# A helical minibinder against a Fusobacterium head decoration protein

The binder covered a largely hydrophobic surface on a head decoration protein from Fusobacterium, formed by one face of a helix and the strands and loops beside it. No binding was measured here: every structure and every effect is a prediction.

Target: MNLVKNVATYDTKVLKISGPLGKNFTLKSGEKTIQAGQLLSYDKETGKLVKYAKDTKLAFTIALEDADATSGDVPVLVAVPGTVFNSAEVKGADLESDFNVVKELWENGIILEEVK

Starting binder: SSELEREVEELIERVMRELDELGDRDDEEYQEVRENALWFRRKFRRLVERYRRPGSSLGEEQYENYLRQLRDVFEELLSMARRVRERSQ

Predicted complex (target, then binder):
């Protein structure tokens, strides 16, 4: 019964507050594991997603599910224009006083909101 | 439209007034406030224009989502501008 206990951490935090159903993109091979909430960038050369990196890549969207691209490309559900996402659940960036992520997501119709 | 739109406009005006009173300076925080205030004010103006345009596809709920983010942004910018002012006394 260890599966039930492993699920016992019970993440009840709200990730996506509102917005349309997400869309599948391809997480680029080699990006390893990501969690829901991971900030992602669009790799224009391959058309695939990679992890956001401050000052070197633009914030494009946010993962809505976990994914593991360690051994190859994998599909990942991501936020689309019209999404409001819980800012406390964003991973892969320090959002405190980081207006660039806000601006970049704004351009893609993705809004961050502080819950509680 | 309504109270939220007016609230955001008032916050923008307060931030711009703080920047005018501070005057141009080399302070990194001042430059950050100025750059972001101008960028987000431009987005506010375009947002309002987009929403009011006949045949707009931007719904009221999404418009208000944008306005709430702008409110949060300008509240933070106002706080930062006041911190720069206090440091200059």
């Amino acid at each position: 019964m260890n599966l039930v206990k492993n699920v016992a951490t019970y993440d009840t935090k709200v990730l996506k507050i509102s917005g349309p159903l997400g869309k599948n993109f391809t997480l680029k091979s080699g990006e390893k594991t990501i969690q829901a909430g991971q900030l992602l960038s669009y790799d224009k050369e391959t058309g695939k997603l990679v992890k956001y990196a401050k000052d070197t890549k633009l914030a494009f969207t946010i993962a809505l599910e976990d994914a593991d691209a360690t051994s190859g490309d994998v599909p990942v559900l991501v936020a689309v224009p019209g999404t409001v996402f819980n800012s406390a659940e964003v991973k892969g960036a320090d959002l405190e006083s980081d207006f660039n992520v806000v601006k970049e997501l704004w351009e893609n119709g993705i809004i961050l909101e502080e819950v509680k | 439209s309504s109270e939220l739109e007016r609230e955001v406009e008032e916050l923008i005006e307060r931030v711009m007034r703080e920047l005018d009173e501070l005057g141009d300076r080399d302070d990194e925080e001042y430059q950050e406030v100025r750059e972001n205030a101008l960028w987000f004010r431009r987005k506010f103006r375009r947002l309002v224009e987009r929403y009011r345009r006949p045949g707009s596809s931007l719904g009221e709920e999404q418009y208000e989502n944008y306005l709430r983010q702008l409110r949060d942004v300008f509240e933070e910018l106002l706080s930062m501008a006041r911190r720069v002012r206090e440091r200059s006394q």

The binder's second and third helices lay against the target's F99, V102, K103, W106 and E107, and the third continued over G82, V84 and I111. Each mutant was made from the running best, initially the starting binder, and compared with it. Edited positions always belong to the binder.

## N to K at position 36, Q to L at 62, Y to F at 66

These edits were expected to weaken binding greatly, and no reliable pose emerged. N36 had hydrogen-bonded to target K103, which a lysine might repel. Binder Q62 had touched target G82, and binder Y66 had rested on target W106 and I111, so several contacts were disturbed at once.

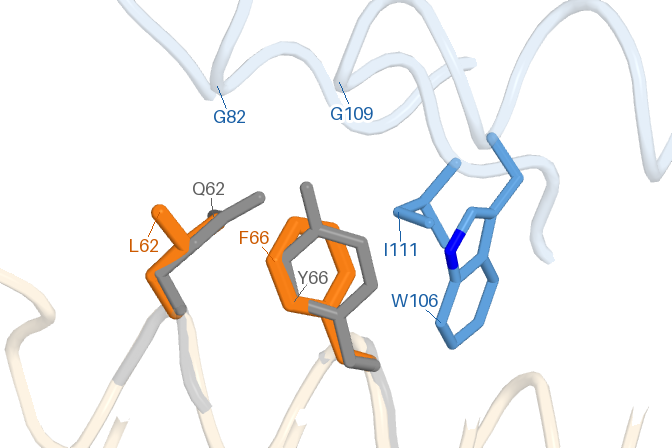
Y to F at position 66 and Q to L at 62 near target G82, W106 and I111, with old side chains gray, new ones orange and target residues blue. Only one of the repeated predictions is pictured each time, with dashes for its possible hydrogen bonds; the text follows the consensus of the predictions, so the two can differ.

## L to Y at position 77, M to Y at 80

With both tyrosines in place, the predicted interaction was badly undermined and the binder's placement became uncertain. The original side chains had both leaned on target F99, where two bulky rings may not fit.

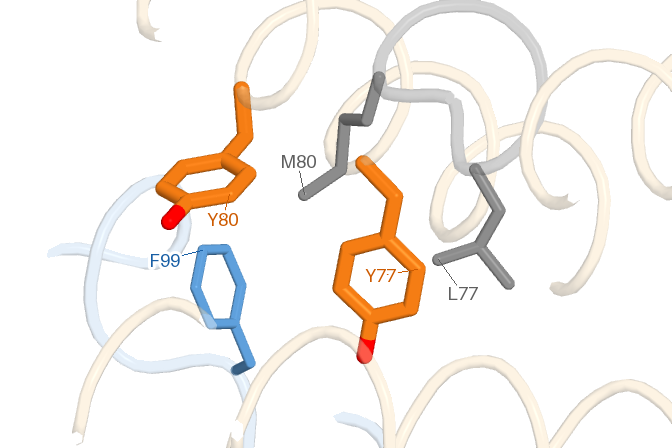
L to Y at position 77 and M to Y at 80 beside target F99.

## L to M at position 22, N to I at 36

The computed effect on binding was strongly detrimental, leaving no trustworthy complex. Position 22 had no lasting target contact, so I suspect the isoleucine, which cannot hydrogen-bond to target K103 as asparagine did.

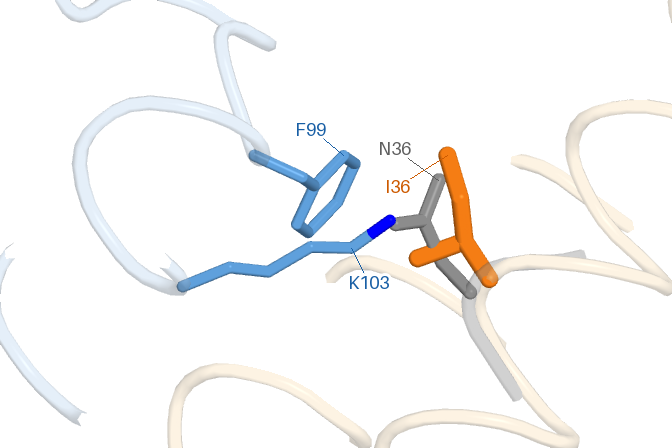
N to I at position 36 near target F99 and K103.

## N to Q at position 65, M to E at 80

This mutant was predicted to grip far more loosely than the running best and had no well-defined pose. N65 had lain against target V84, and M80 against target F99. A carboxylate is a poor partner for that ring, though the longer glutamine could also have contributed.

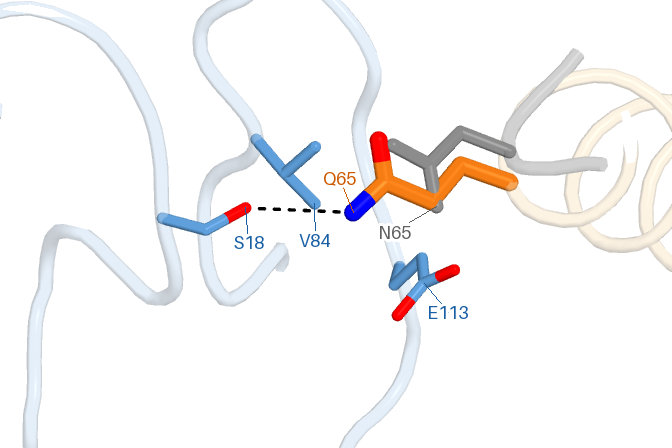
N to Q at position 65 among target S18, V84 and E113.

## Y to M at position 66, Q to F at 69

The pair was expected to weaken binding severely, and the binder could not be placed reliably. Both original residues had touched target W106 and I111, with Q69 also hydrogen-bonding to the target's L112 backbone. A rigid phenyl ring may have crowded that spot.

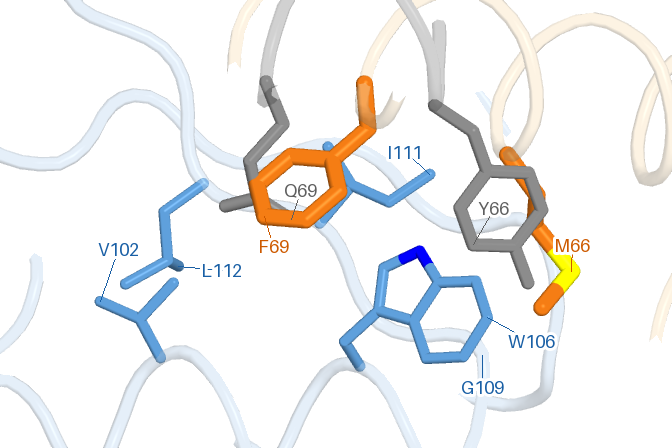
Q to F at position 69 and Y to M at 66 near target W106, I111 and L112.

## L to I at position 70, L to M at 77

These conservative edits sharply undermined the modelled interaction. I70 still met target W106, and M77 still met target F99. Elsewhere, binder W39 lost target E107 and binder E76 approached the like-charged target E96, but new contacts formed too, so the size of the drop was not well explained.

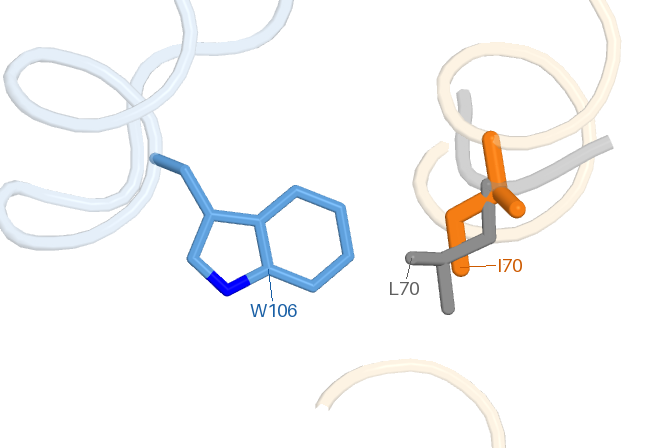
L to I at position 70 against target W106.

## Y to K at position 66, E to R at 75

The predicted effect on binding was favorable, and this mutant became the running best. K66 kept the tyrosine's contacts with target W106 and I111, plausibly through its flexible hydrocarbon stem. Binder E32, N65 and Q69 gained target F99, I111 and L112 respectively, while Q69 left target V102. Position 75 made no persistent contact before or after, though its charge reversal may have mattered.

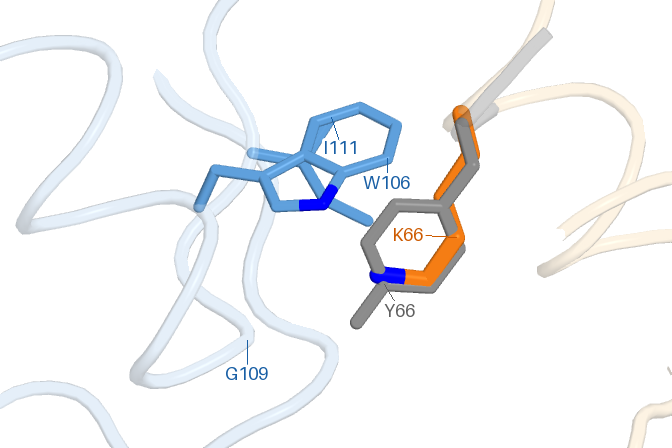
Y to K at position 66 beside target W106 and I111.

## N to K at position 36, N to M at 65, D to H at 72

The modelled grip was much looser than that of the running best, with no credible pose. The edits replaced the hydrogen-bond partners of target K103 (position 36) and the target's E114 backbone (position 72), and lengthened the side chain facing target V84 and I111. Any of these could have been costly.

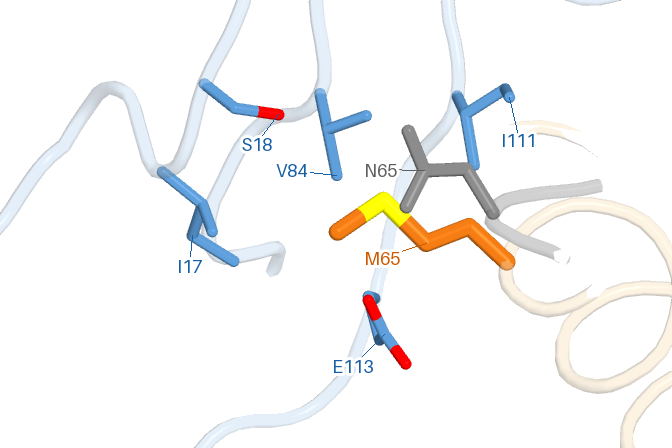
N to M at position 65 near target V84, I111 and E113.

## K to P at position 66, L to P at 77

Two prolines were expected to weaken binding drastically, and no dependable complex resulted. Proline lacks the amide hydrogen a helix needs, so they probably distorted the third helix, besides removing side chains that had covered target W106, I111 and F99.

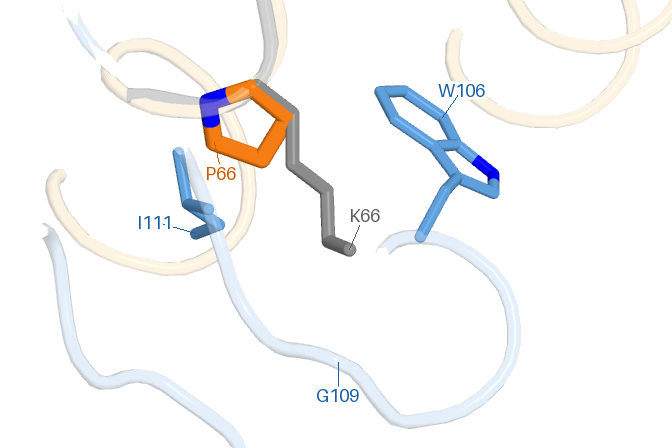
K to P at position 66 near target W106 and I111.

## K to M at position 43, K to Y at 66

Once these edits were made, the computed interaction was heavily undermined. Both new residues still touched target W106, but position 43 lost its salt bridge to target E107. Binder W39 also came off target W106 and E107, and binder Q62 lost a hydrogen bond to the target's G82 backbone. The result was consistent with lysine suiting position 66 better than tyrosine, without isolating it.

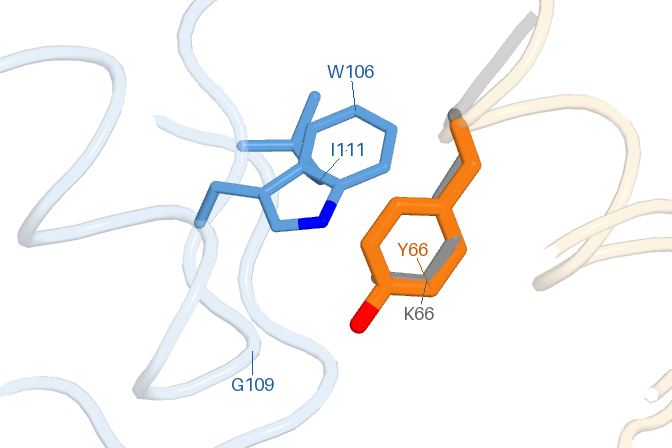
K to Y at position 66 against target W106 and I111.

## N to Y at position 36, W to N at 39, V to L at 73

The predicted effect was very detrimental, and the pose was left unresolved. W39 had spanned target K103, W106 and E107, an area asparagine could hardly cover. The other edits added bulk near target F99, where V73 had made only glancing contact.

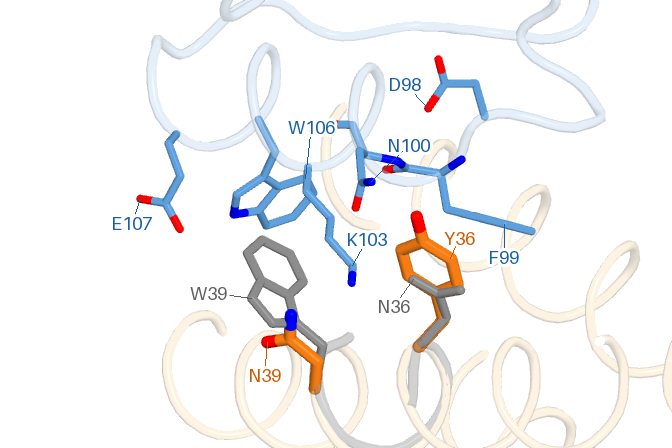
N to Y at position 36 and W to N at 39 along target F99, K103, W106 and E107.

## N to A at position 36, D to R at 72

This mutant was expected to hold the target far more loosely, and it lacked a convincing pose. Arginine might seem a better neighbor than aspartate for target E114, but D72 had hydrogen-bonded to that residue's backbone. Alanine also gave up the bond to target K103, so the charge reversal could not be judged alone.

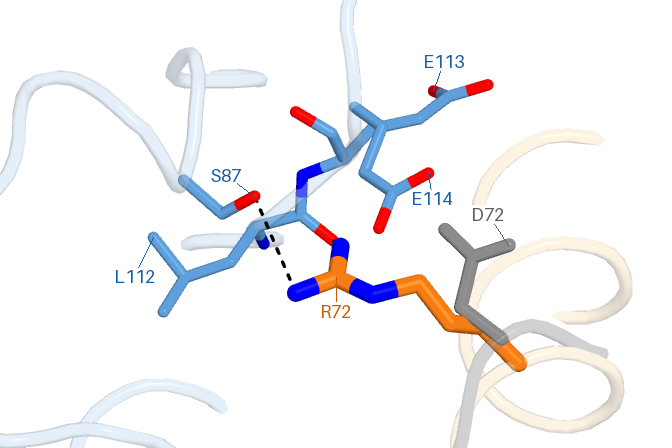
D to R at position 72 near target E113 and E114.

## K to Q at position 43, Q to M at 69, M to N at 80

These edits were expected to improve binding, and all three passed into the running best. Q43 traded the salt bridge with target E107 for a hydrogen bond to target W106, while still lying against it. M69 kept the glutamine's contacts with target W106, I111 and L112, a nonpolar patch that plausibly prefers methionine. N80 only grazed target F99, and binder E32 left that ring, so I would look to positions 43 and 69 for the gain, though neither was tested alone.

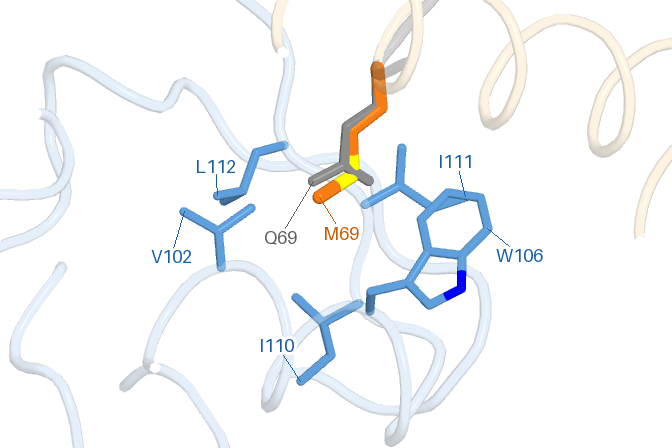
Q to M at position 69 among target W106, I111 and L112.

## Q to E at position 43, L to F at 47, K to D at 66

The predicted interaction was severely undermined, and no reliable placement remained. All three positions had bordered target W106, position 47 only marginally. The edits put two carboxylates and a larger ring there, and E43 may also have repelled target E107.

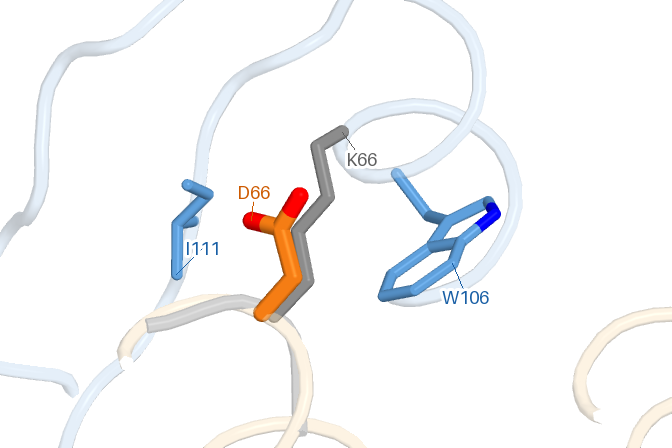
K to D at position 66 beside target W106 and I111.

## L to I at position 58, Q to R at 62, M to S at 69

The computed effect on binding was detrimental. S69 hydrogen-bonded to the target's L112 backbone but gave up methionine's nonpolar contacts, and binder N65 lost target I111. R62 moved its backbone hydrogen bond from target G82 to G109, while loop position 58 stayed clear of the target. A new salt bridge between binder R68 and target E113 apparently did not compensate.

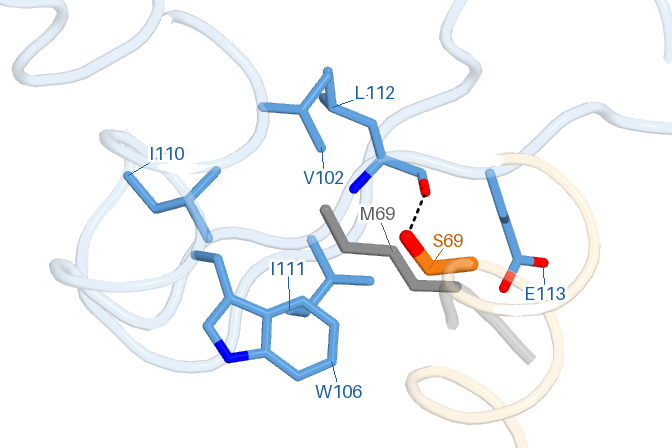
M to S at position 69 near target W106, I111 and L112.

## M to S at position 69, E to N at 76

This mutant was predicted to grip more loosely than the running best. N76 removed a like-charge pairing with target E96 and still touched target F99. However, S69 again exchanged nonpolar contacts for one backbone hydrogen bond, and binder Q43 lost its bond to target W106. Two declines sharing the serine suggested that it left this patch underfilled.

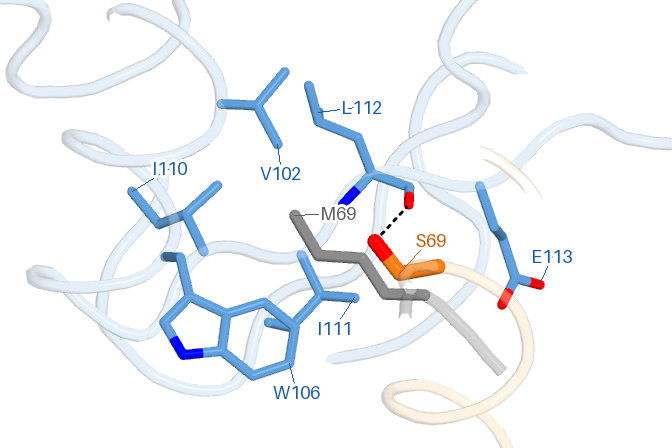
M to S at position 69 beside target V102, W106, I111 and L112.

## The best design

The best design carried K to Q at position 43, Y to K at 66, Q to M at 69, E to R at 75 and M to N at 80. It was predicted to bind far better than the start, with a confidently modelled interface.

Final binder: SSELEREVEELIERVMRELDELGDRDDEEYQEVRENALWFRRQFRRLVERYRRPGSSLGEEQYENKLRMLRDVFRELLSNARRVRERSQ

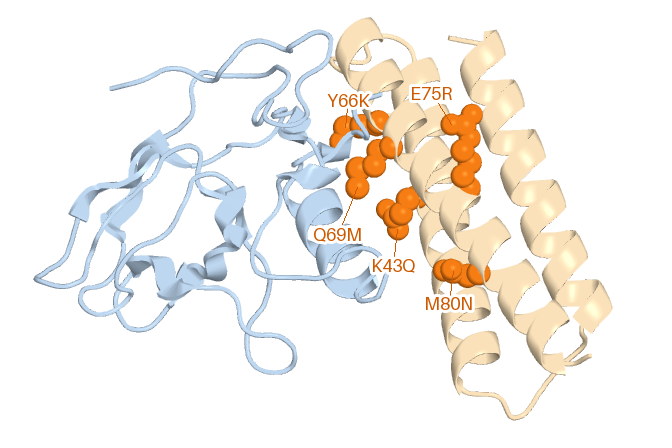
The whole final complex, with the target pale blue, the binder pale orange and the side chains that differ from the start as orange spheres.

## What this target wants

The predictions favored surrounding target W106 with binder W39, Q43, K66, M69 and L70. That meant a broad ring at position 39, a neutral hydrogen-bonding group at 43, a long lysine at 66 and a flexible nonpolar chain at 69, the last two also covering target I111. Around target F99 and K103, they favored keeping binder N36, F40 and L77. Every mutant that replaced N36, the hydrogen-bond partner of target K103, fared far worse. Binder Q62, N65 and D72 supplied polar side chains along the edge.

The predictions argued against prolines in the third helix, paired tyrosines beside target F99, acids flanking target W106, and serine or phenylalanine at position 69. Because every mutant combined edits, these single-position preferences remain inferences.